# Designing a minibinder for a LacI family regulator

The target is a LacI family transcriptional regulator from Actinomycetes, possibly just one domain of it.

Target sequence: MVRFCHIPSARPAAAGLSCVDADNTGGARQAVSYLISSGRRAIATIAGPSNMIVADDRLAGYRSALAEGGLAPDGIVCRGDFTVESGEHAMLRLLDRHPALDAVFAASDLMAFGALRALRRLGVRVPDQVAVIGFDDATLARHTTPRLTTVRQPVEEMGARSVAELLAADGRCRTVVLPTSLVLREST

Starting minibinder: MEVTFLVNENIRLEIRLRKDDKGKPLYATFSVRYEDIAASFHGPFPIEKVDRVLKRIEEVLEENK

Modelled complex:
């Protein structure tokens, strides 16, 4: 189950509720490991805001992939707020500070779209010079130029499973983590 | 916009649209509340998937009548 972003405590076990969540850390790790396996070595992330658990989980996945691939585990990080505009601004700052970047993992498709806009305005070729991966598999990922490689969240299955778990409640609290999948398109 | 399902007398399911600083829809969140005591949230997820999430929830609720 999704962690609370604006209510300070969520106790599914104390409330007798099961948790159903996407594998945010694993999905981010898979995305960044794919970049590493394809030869990218200067990989940045556009992370979500620090007040959201999902953002921290995706950042942790990014860092774990860097560590597993023998790269500096702290990485190259800018934060956005899930808007297209914040992704665009973050991409500009990343390139200004780290002009040798060869890939970026944006923690949402909206921020990835902003990153693509920044790269296009600067004349940077995707994926030839900088690869881009997003997160969500939103509809726009099929319509960007290039079409966006991204991590699919199984949100329909998460909703259905969350309700099914509540209806089947037998006094036991369970955590269910649903797998994500990497959807390969043209931005990598 | 907020959509609430009352699963039983103690449990609510909530889907909320979150907005940017200009009031435009940005993403959706999904939450489960147990009375006034505790809550869990899920999100962000793409707003265009809200209808599919609701459809899946309605299917599960119908299957369990």
């Amino acid at each position: 189950m999704v962690r609370f972003c604006h209510i300070p405590s969520a106790r599914p076990a104390a409330a007798g509720l099961s948790c159903v969540d996407a594998d945010n850390t694993g999905g981010a790790r898979q995305a960044v490991s794919y970049l590493i396996s394809s030869g990218r070595r200067a990989i940045a992330t556009i992370a979500g805001p620090s007040n959201m658990i999902v953002a921290d989980d995706r950042l942790a996945g990014y860092r774990s992939a860097l560590a597993e691939g023998g790269l500096a585990p702290d990485g190259i990080v800018c934060r956005g707020d899930f808007t297209v505009e914040s992704g665009e601004h973050a991409m500009l700052r990343l390139l200004d500070r780290h002009p040798a970047l060869d890939a970026v993992f944006a923690a949402s498709d909206l921020m990835a779209f902003g990153a693509l806009r920044a790269l296009r305005r600067l004349g940077v070729r995707v994926p030839d010079q900088v690869a881009v991966i997003g997160f969500d598999d939103a509809t726009l990922a099929r319509h960007t130029t290039p079409r966006l490689t991204t991590v699919r969240q199984p949100v329909e299955e998460m909703g259905a499973r969350s309700v099914a778990e509540l209806l089947a409640a037998d006094g036991r609290c369970r955590t269910v983590v649903l797998p994500t999948s990497l959807v390969l398109r043209e931005s990598t | 916009m907020e959509v609430t399902f009352l699963v039983n007398e103690n449990i609510r399911l909530e889907i909320r649209l979150r907005k940017d600083d200009k009031g435009k829809p940005l993403y959706a969140t999904f939450s489960v509340r147990y009375e006034d005591i505790a809550a869990s949230f899920h999100g962000p997820f793409p707003i265009e998937k809200v209808d599919r999430v609701l459809k899946r929830i309605e299917e599960v609720l119908e299957e369990n009548k």

All structures and binding outcomes here are computed predictions, and none has been tested by experiment.

## The binder's loops and sheet

The first design carries p.Asp21Lys, in a binder loop where the aspartate has no stable contact with the target. With p.Asp21Lys in place, the binder is predicted to outbind the starting design, and it becomes the incumbent. The pose shifts, and the lysine just grazes the target's Asp81. A positive charge may suit this acidic neighbour, though so faint a contact explains little.

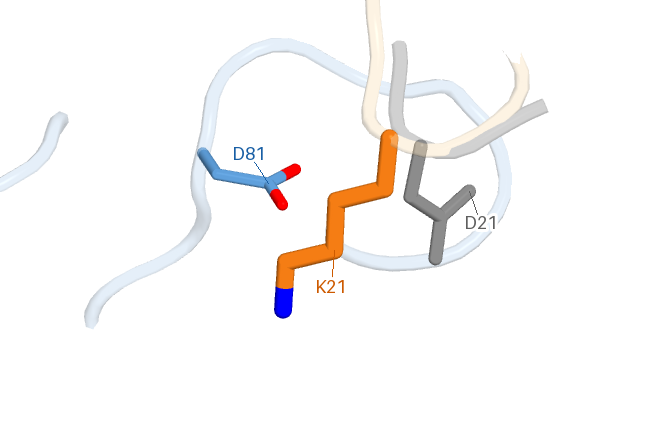
The p.Asp21Lys site beside the target's Asp81, with the old side chain gray, the new one orange and target residues blue. These views use one predicted model apiece and draw its polar contacts as dashes; only those that persist from model to model count as bonds in the text.

Next comes p.Ala39Val, on the binder's fourth strand, where alanine brushes the target's Phe4. It seems from the prediction that this variant binds about as strongly as the incumbent, which stays. Valine finds no lasting partner in this pose.

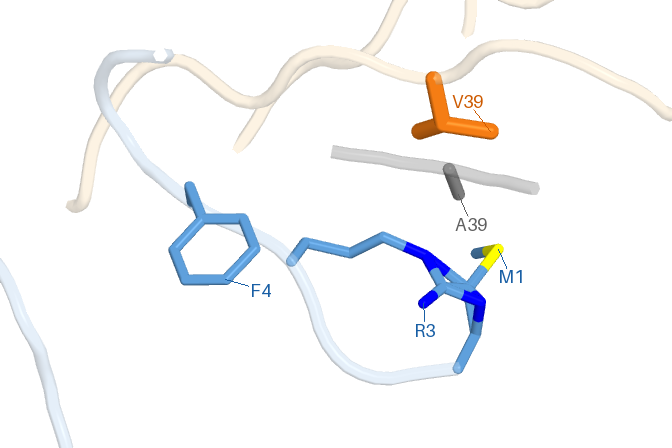
The p.Ala39Val site with the target's Met1, Arg3 and Phe4.

Valine returns in p.Ala39Val + p.His42Pro + p.Gly43Ser. In the loop after that strand, His42 lies against the target's Val20 and hydrogen-bonds to its backbone, while Gly43 skims the target's Val54. The modelled complex binds more tightly than the incumbent, so all three mutations are kept.

The pose shifts, and Val39 now nestles among the target's Ser18, Cys19, Ser162, Glu165 and Leu166. Pro42 rests on the target's Cys19 and Asp21, and Ser43 hydrogen-bonds to its Asp21 and Asn24. Since valine was neutral alone, the loop mutations probably help seat the strand where a branched hydrophobic side chain becomes useful.

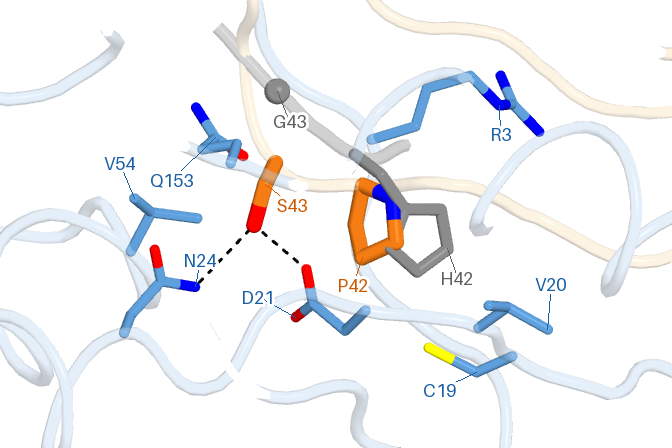
The p.His42Pro and p.Gly43Ser sites with target residues including Cys19, Val20, Asp21 and Asn24.

The mutation p.Lys22Leu replaces a binder loop lysine that forms a salt bridge with the target's Glu85. The variant probably binds as strongly as the incumbent, going by the prediction, and is not kept. Leucine makes no regular contact, so the bridge appears dispensable, as exposed ion pairs often are.

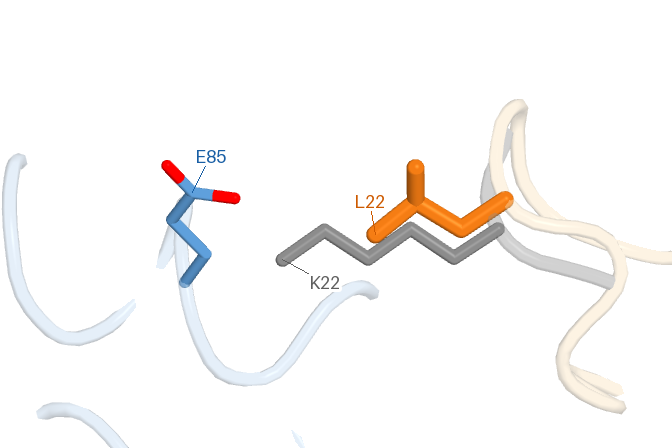
The p.Lys22Leu site with the target's Glu85.

On the third strand, p.Leu26Val shortens a side chain that leans on the target's Thr83. Predicted binding stays put, and so does the incumbent. Valine meets the target's Leu110 instead, while the binder's Tyr27 gains contacts with the target's Leu110 and Asp136, apparently an even trade.

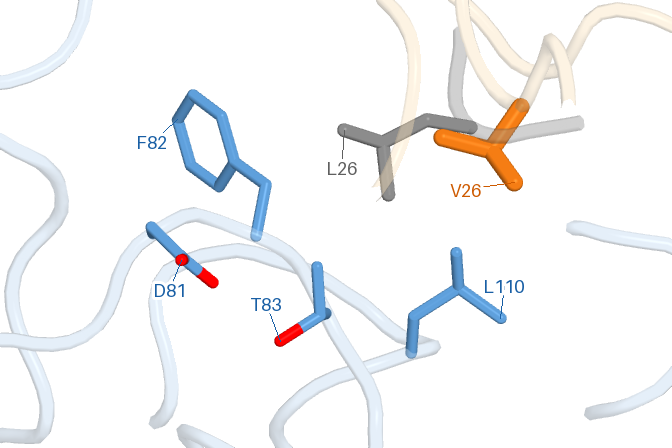
The p.Leu26Val site with the target's Asp81, Phe82, Thr83 and Leu110.

## Around the loop before the binder's helix

In p.Pro44Ala, the outgoing proline sits against the target's Val54, and its backbone hydrogen-bonds to the target's Gln153. If I had to sum up the prediction, it would be much worse, and the mutation is dropped. Alanine keeps the hydrogen bond but loses Val54. The proline ring likely matters both as a nonpolar surface and as a brace for the loop.

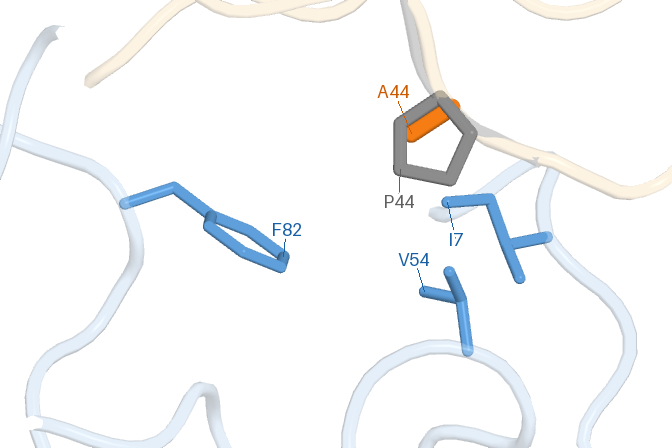
The p.Pro44Ala site with the target's Ile7, Val54 and Phe82.

The design p.Tyr34Pro + p.Val39Thr + p.Ser43Ala alters two residues that touch the target's Leu166, along with the serine bonded to its Asp21 and Asn24. With these in place, the binder is predicted to underperform the incumbent, which stands.

The pose moves. Pro34 has no steady partner, Thr39 leaves the valine's niche for the target's Leu17 and Ser18, and Ala43 lacks the hydroxyl for serine's bonds. Proline also fits strands poorly, so any of the three could be responsible.

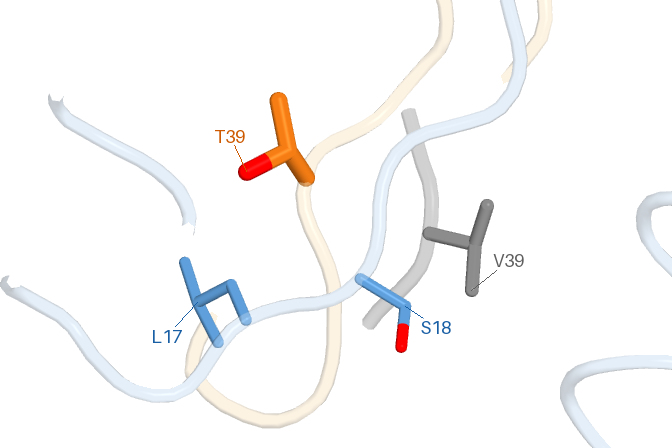
The p.Val39Thr site with the target's Leu17 and Ser18, the old binder laid onto the new pose.

Ser43 changes again in p.Ser40Ala + p.Ser43Trp + p.Lys49Asn. Ser40 pairs backbone to backbone with the target's Ser18 and Val20, and its side chain also bonds to Ser18. Lys49, on the binder's helix, touches the target's Val155 and bonds to its Asp137 backbone. This variant seems, as modelled, to bind far less strongly than the incumbent and is discarded.

Ala40 preserves the strand pairing, but Asn49 loses the bond to Asp137. In a shifted pose, Trp43 trades serine's hydrogen bonds for the target's Ile7, Met52 and Val54, and Pro44 loses its bond to the target's Gln153. Tryptophan's bulk is a plausible culprit, though it is not tested alone.

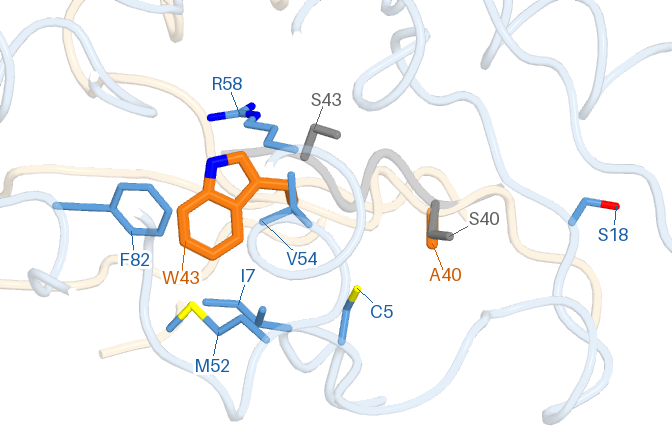
The p.Ser43Trp and p.Ser40Ala sites with target residues including Ile7, Ser18, Met52 and Val54.

Then comes p.Leu26Phe + p.Phe41Leu + p.Ser43Lys. Leu26 touches the target's Thr83, Phe41 covers its Val155 and Met158, and Ser43 bonds to its Asp21 and Asn24. The complex is predicted to bind far less tightly than the incumbent, and nothing is kept. No reliable pose emerges, so there are no new contacts to read. Lysine may be too long for the serine's place.

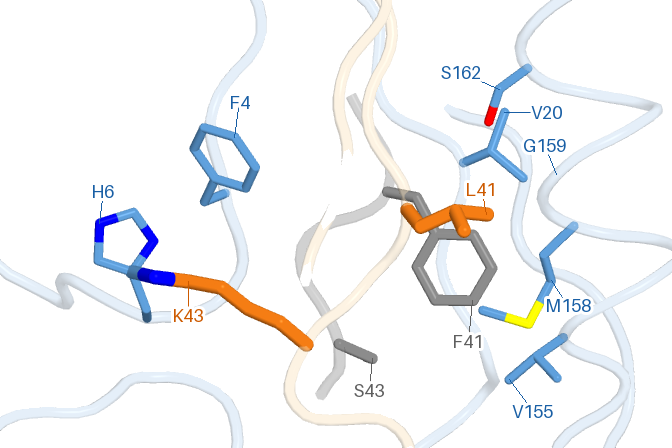
The p.Ser43Lys and p.Phe41Leu sites with target residues including Val20, Val155 and Met158.

In p.Arg18Asp + p.Pro44Gly + p.Leu61Met, Arg18 on the second strand has no regular partner, Pro44 meets the target's Val54, and the helix residue Leu61 meets the target's Val163. The prediction is that this variant probably binds much less strongly, so the incumbent holds. Asp18 remains uninvolved and Met61 keeps its contact, but Gly44 loses Val54. That echoes the alanine result and points to the missing proline.

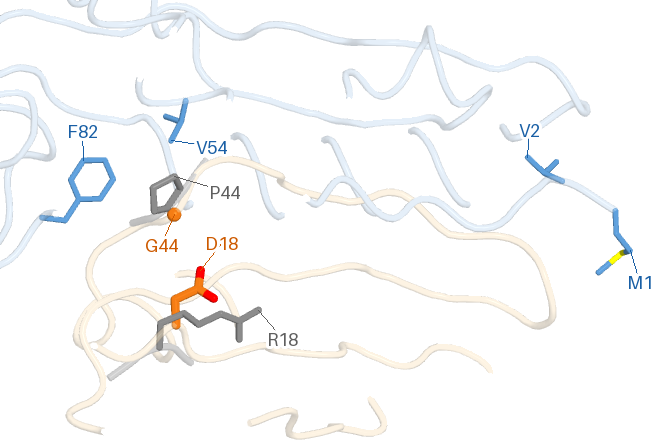
The p.Pro44Gly and p.Arg18Asp sites with the target's Met1, Val2, Val54 and Phe82.

## The sheet and the target's N-terminal stretch

The next design is p.Arg16Asp + p.Ile37Thr + p.Asn64Ser. Arg16 on the second strand and Asn64 at the helix end make no stable contact, while Ile37 on the fourth strand touches the target's Leu166 and Ala169. Predicted binding goes up, and this becomes the incumbent.

Asp16 reaches the target's Cys5, Thr37 keeps Leu166, and Ser64 stays free. The binder's Glu2 also engages the target's Arg3 and Phe4. A more negative sheet may suit this arginine-bearing stretch, but no single mutation can be credited.

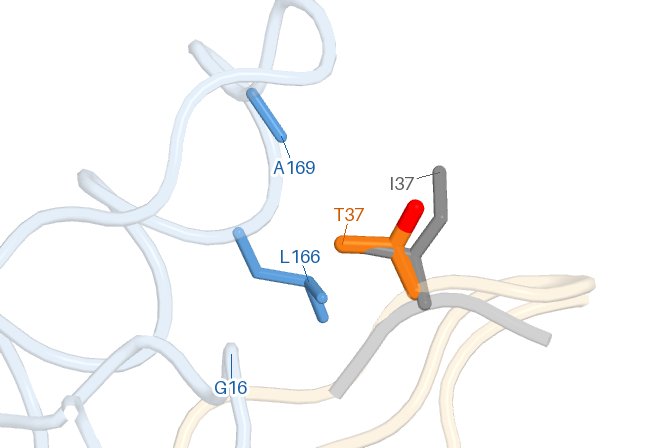
The p.Ile37Thr site with the target's Gly16, Leu166 and Ala169.

In p.Glu2Trp + p.Ile11Thr + p.Ser40Trp, the outgoing Glu2 lies along the target's Val2 to Phe4 and bonds to the backbone of its Phe4 and Cys5. Ile11 rests on the target's Leu166, and Ser40 pairs with its strand. In a word, the prediction is worse, and the design is set aside.

Trp40 keeps the pairing and adds the target's Phe4, His6, Leu17 and Cys19. However, Trp2 loses glutamate's hydrogen bonds and Thr11 hardly reaches Leu166. Those losses may outweigh the added aromatic surface.

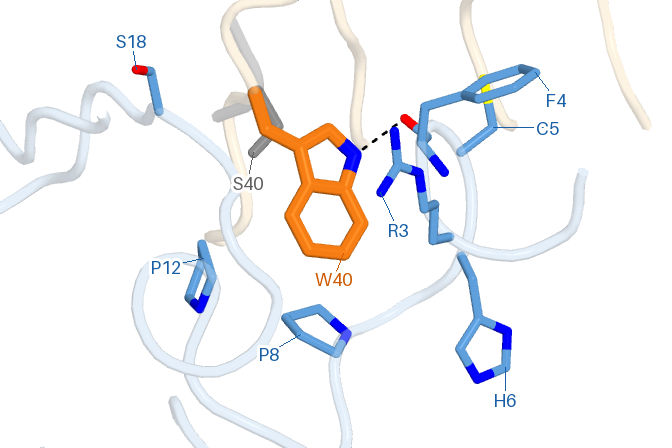
The p.Ser40Trp site with target residues including Phe4, Cys5, His6 and Ser18.

With p.Arg18Ser + p.Ser43Lys + p.Phe45Arg, the residues replaced are an arginine grazing the target's Cys5 and His6, the serine bonded to its Asp21 and Asn24, and a loop phenylalanine on its Val155. The binder is predicted to fall far short of the incumbent, which remains. Again no dependable pose appears. Both designs with Lys43 share that fate, although putting a charged arginine against Val155 could also be costly.

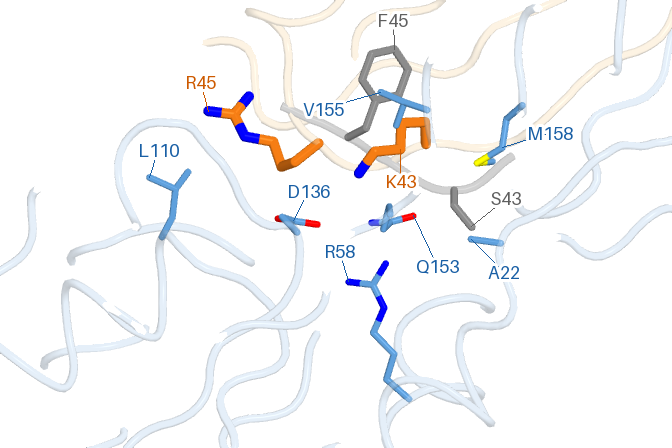
The p.Ser43Lys and p.Phe45Arg sites with target residues including Arg58, Gln153 and Val155.

The pair p.Ser40Ala + p.Phe41Ile changes the strand-pairing serine and its neighbour, which lies on the target's Met158. The modelled variant seems to bind more strongly than the incumbent and takes its place.

Ala40 keeps the backbone pairing and adds the target's Leu17, while Ile41 touches both Met158 and Ser162 of the target. Isoleucine's branched shape favours strands and may steady this one. The binder's Glu2 loses its contacts, so they appear inessential. Ala40's earlier poor showing probably came from its companions.

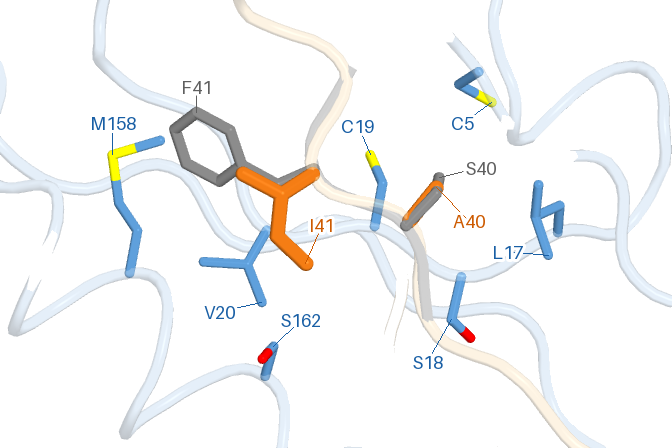
The p.Ser40Ala and p.Phe41Ile sites with target residues including Leu17, Ser18, Val20, Met158 and Ser162.

## Against the target's helix

In p.Lys19Leu + p.Val32Leu, Lys19 on the second strand has no lasting contact, and Val32 on the third meets the target's Ser162, Val163 and Leu166. The complex is expected to bind about as tightly as the incumbent, which stays. Leu19 finds no partner, and Leu32 keeps Ser162 and Val163 but loses Leu166. The larger side chain apparently offers no advantage.

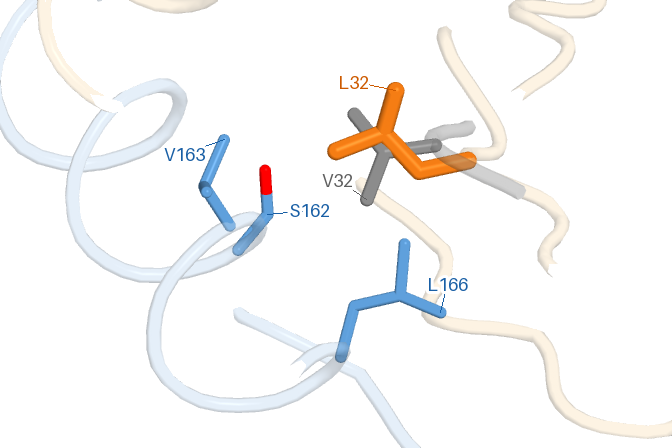
The p.Val32Leu site with the target's Ser162, Val163 and Leu166.

On the binder's helix, p.Ile57Met + p.Val60Ala replaces an isoleucine facing the target's Gly159 and Val163 and a valine facing its Ala160. By prediction, the variant probably binds much less strongly, and it is dropped. Both new residues keep those partners, though the binder's Val32 loses the target's Val163. The contacts hardly explain so large a fall; perhaps flexible methionine and small alanine fit less snugly.

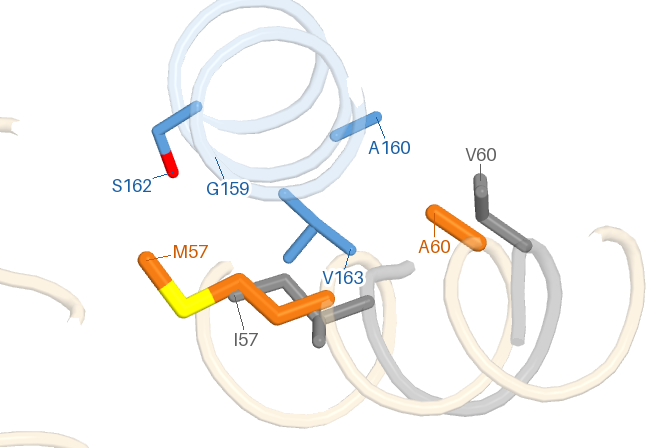
The p.Ile57Met and p.Val60Ala sites with the target's Gly159, Ala160, Ser162 and Val163.

A turn earlier, p.Val53Thr changes a helix residue pressed against the target's Val155. Predicted binding goes down, so valine stays. Threonine has nearly the same shape and keeps the contact, which suggests a cost for placing its hydroxyl against a nonpolar surface. The binder's Asp16 also loses a hydrogen bond to the target's His6.

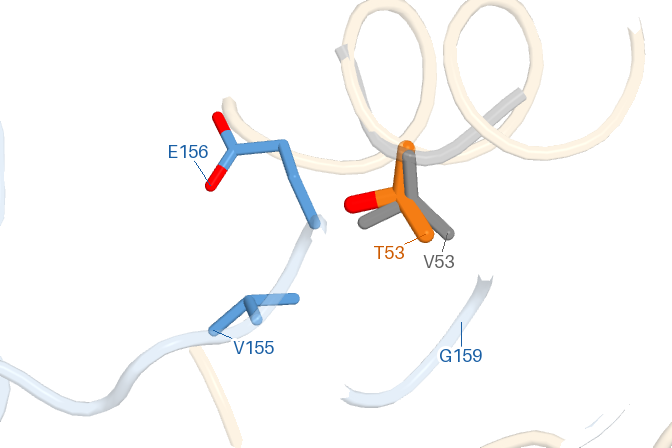
The p.Val53Thr site with the target's Val155, Glu156 and Gly159.

In p.Lys19Leu + p.Glu48Asp + p.Ile57Met, Lys19 has no partner, the helix residue Glu48 hydrogen-bonds to the side chain and backbone of the target's Thr139, and Ile57 faces the target's Gly159 and Val163. My one-word summary of the prediction is worse, and the incumbent stays.

Leu19 remains free, and Asp48 and Met57 keep their predecessors' contacts. As in the other Met57 design, the binder's Val32 loses the target's Val163. That makes methionine a suspect, without clearing the shorter aspartate.

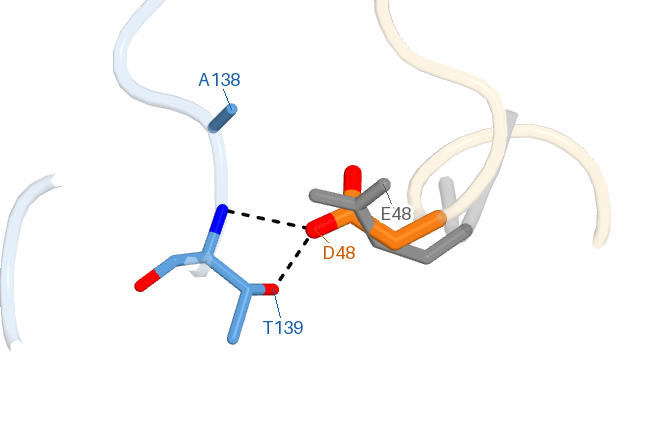
The p.Glu48Asp site with the target's Ala138 and Thr139.

## What this target wants

The best design carries p.Arg16Asp + p.Asp21Lys + p.Ile37Thr + p.Ala39Val + p.Ser40Ala + p.Phe41Ile + p.His42Pro + p.Gly43Ser + p.Asn64Ser. It is predicted to bind far better than the starting design, with a confidently modelled interface.

Final sequence: MEVTFLVNENIRLEIDLRKDKKGKPLYATFSVRYEDTAVAIPSPFPIEKVDRVLKRIEEVLEESK

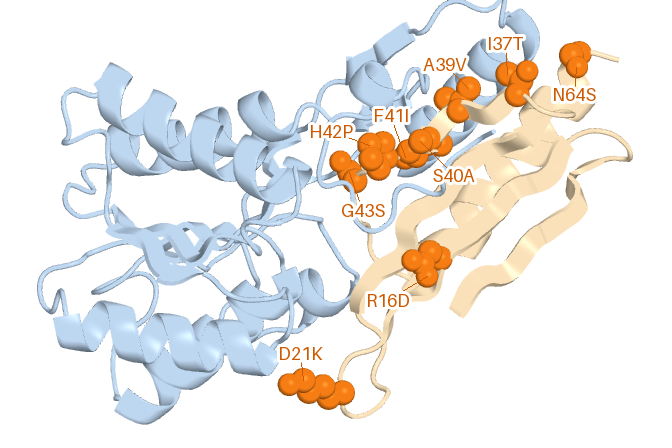
The whole final complex, with the target pale blue, the binder pale orange and side chains that differ from the start as orange spheres.

The predictions favor a binder strand that pairs with the target's Ser18 and Val20, with a small residue at binder position 40 and branched hydrophobic ones at 39 and 41. In the following loop, they favor Pro42, a small hydrogen-bonding Ser43 for the target's Asp21 and Asn24, and Pro44 against its Val54.

Along the target's helix from Val155 to Leu166, they favor nonpolar side chains: the binder's Ile11, Val32, Tyr34, Phe45, Val53, Ile57 and Val60. The binder's Glu48 and Lys49 add hydrogen bonds at the edge, while its positions 22 and 26 tolerate some change.

The clearest mutations to avoid, by prediction, are shrinking the binder's Pro44 and making its Val53 polar. Bulky residues at binder position 43 and methionine at 57 also look unfavorable, though both were tried only alongside other mutations.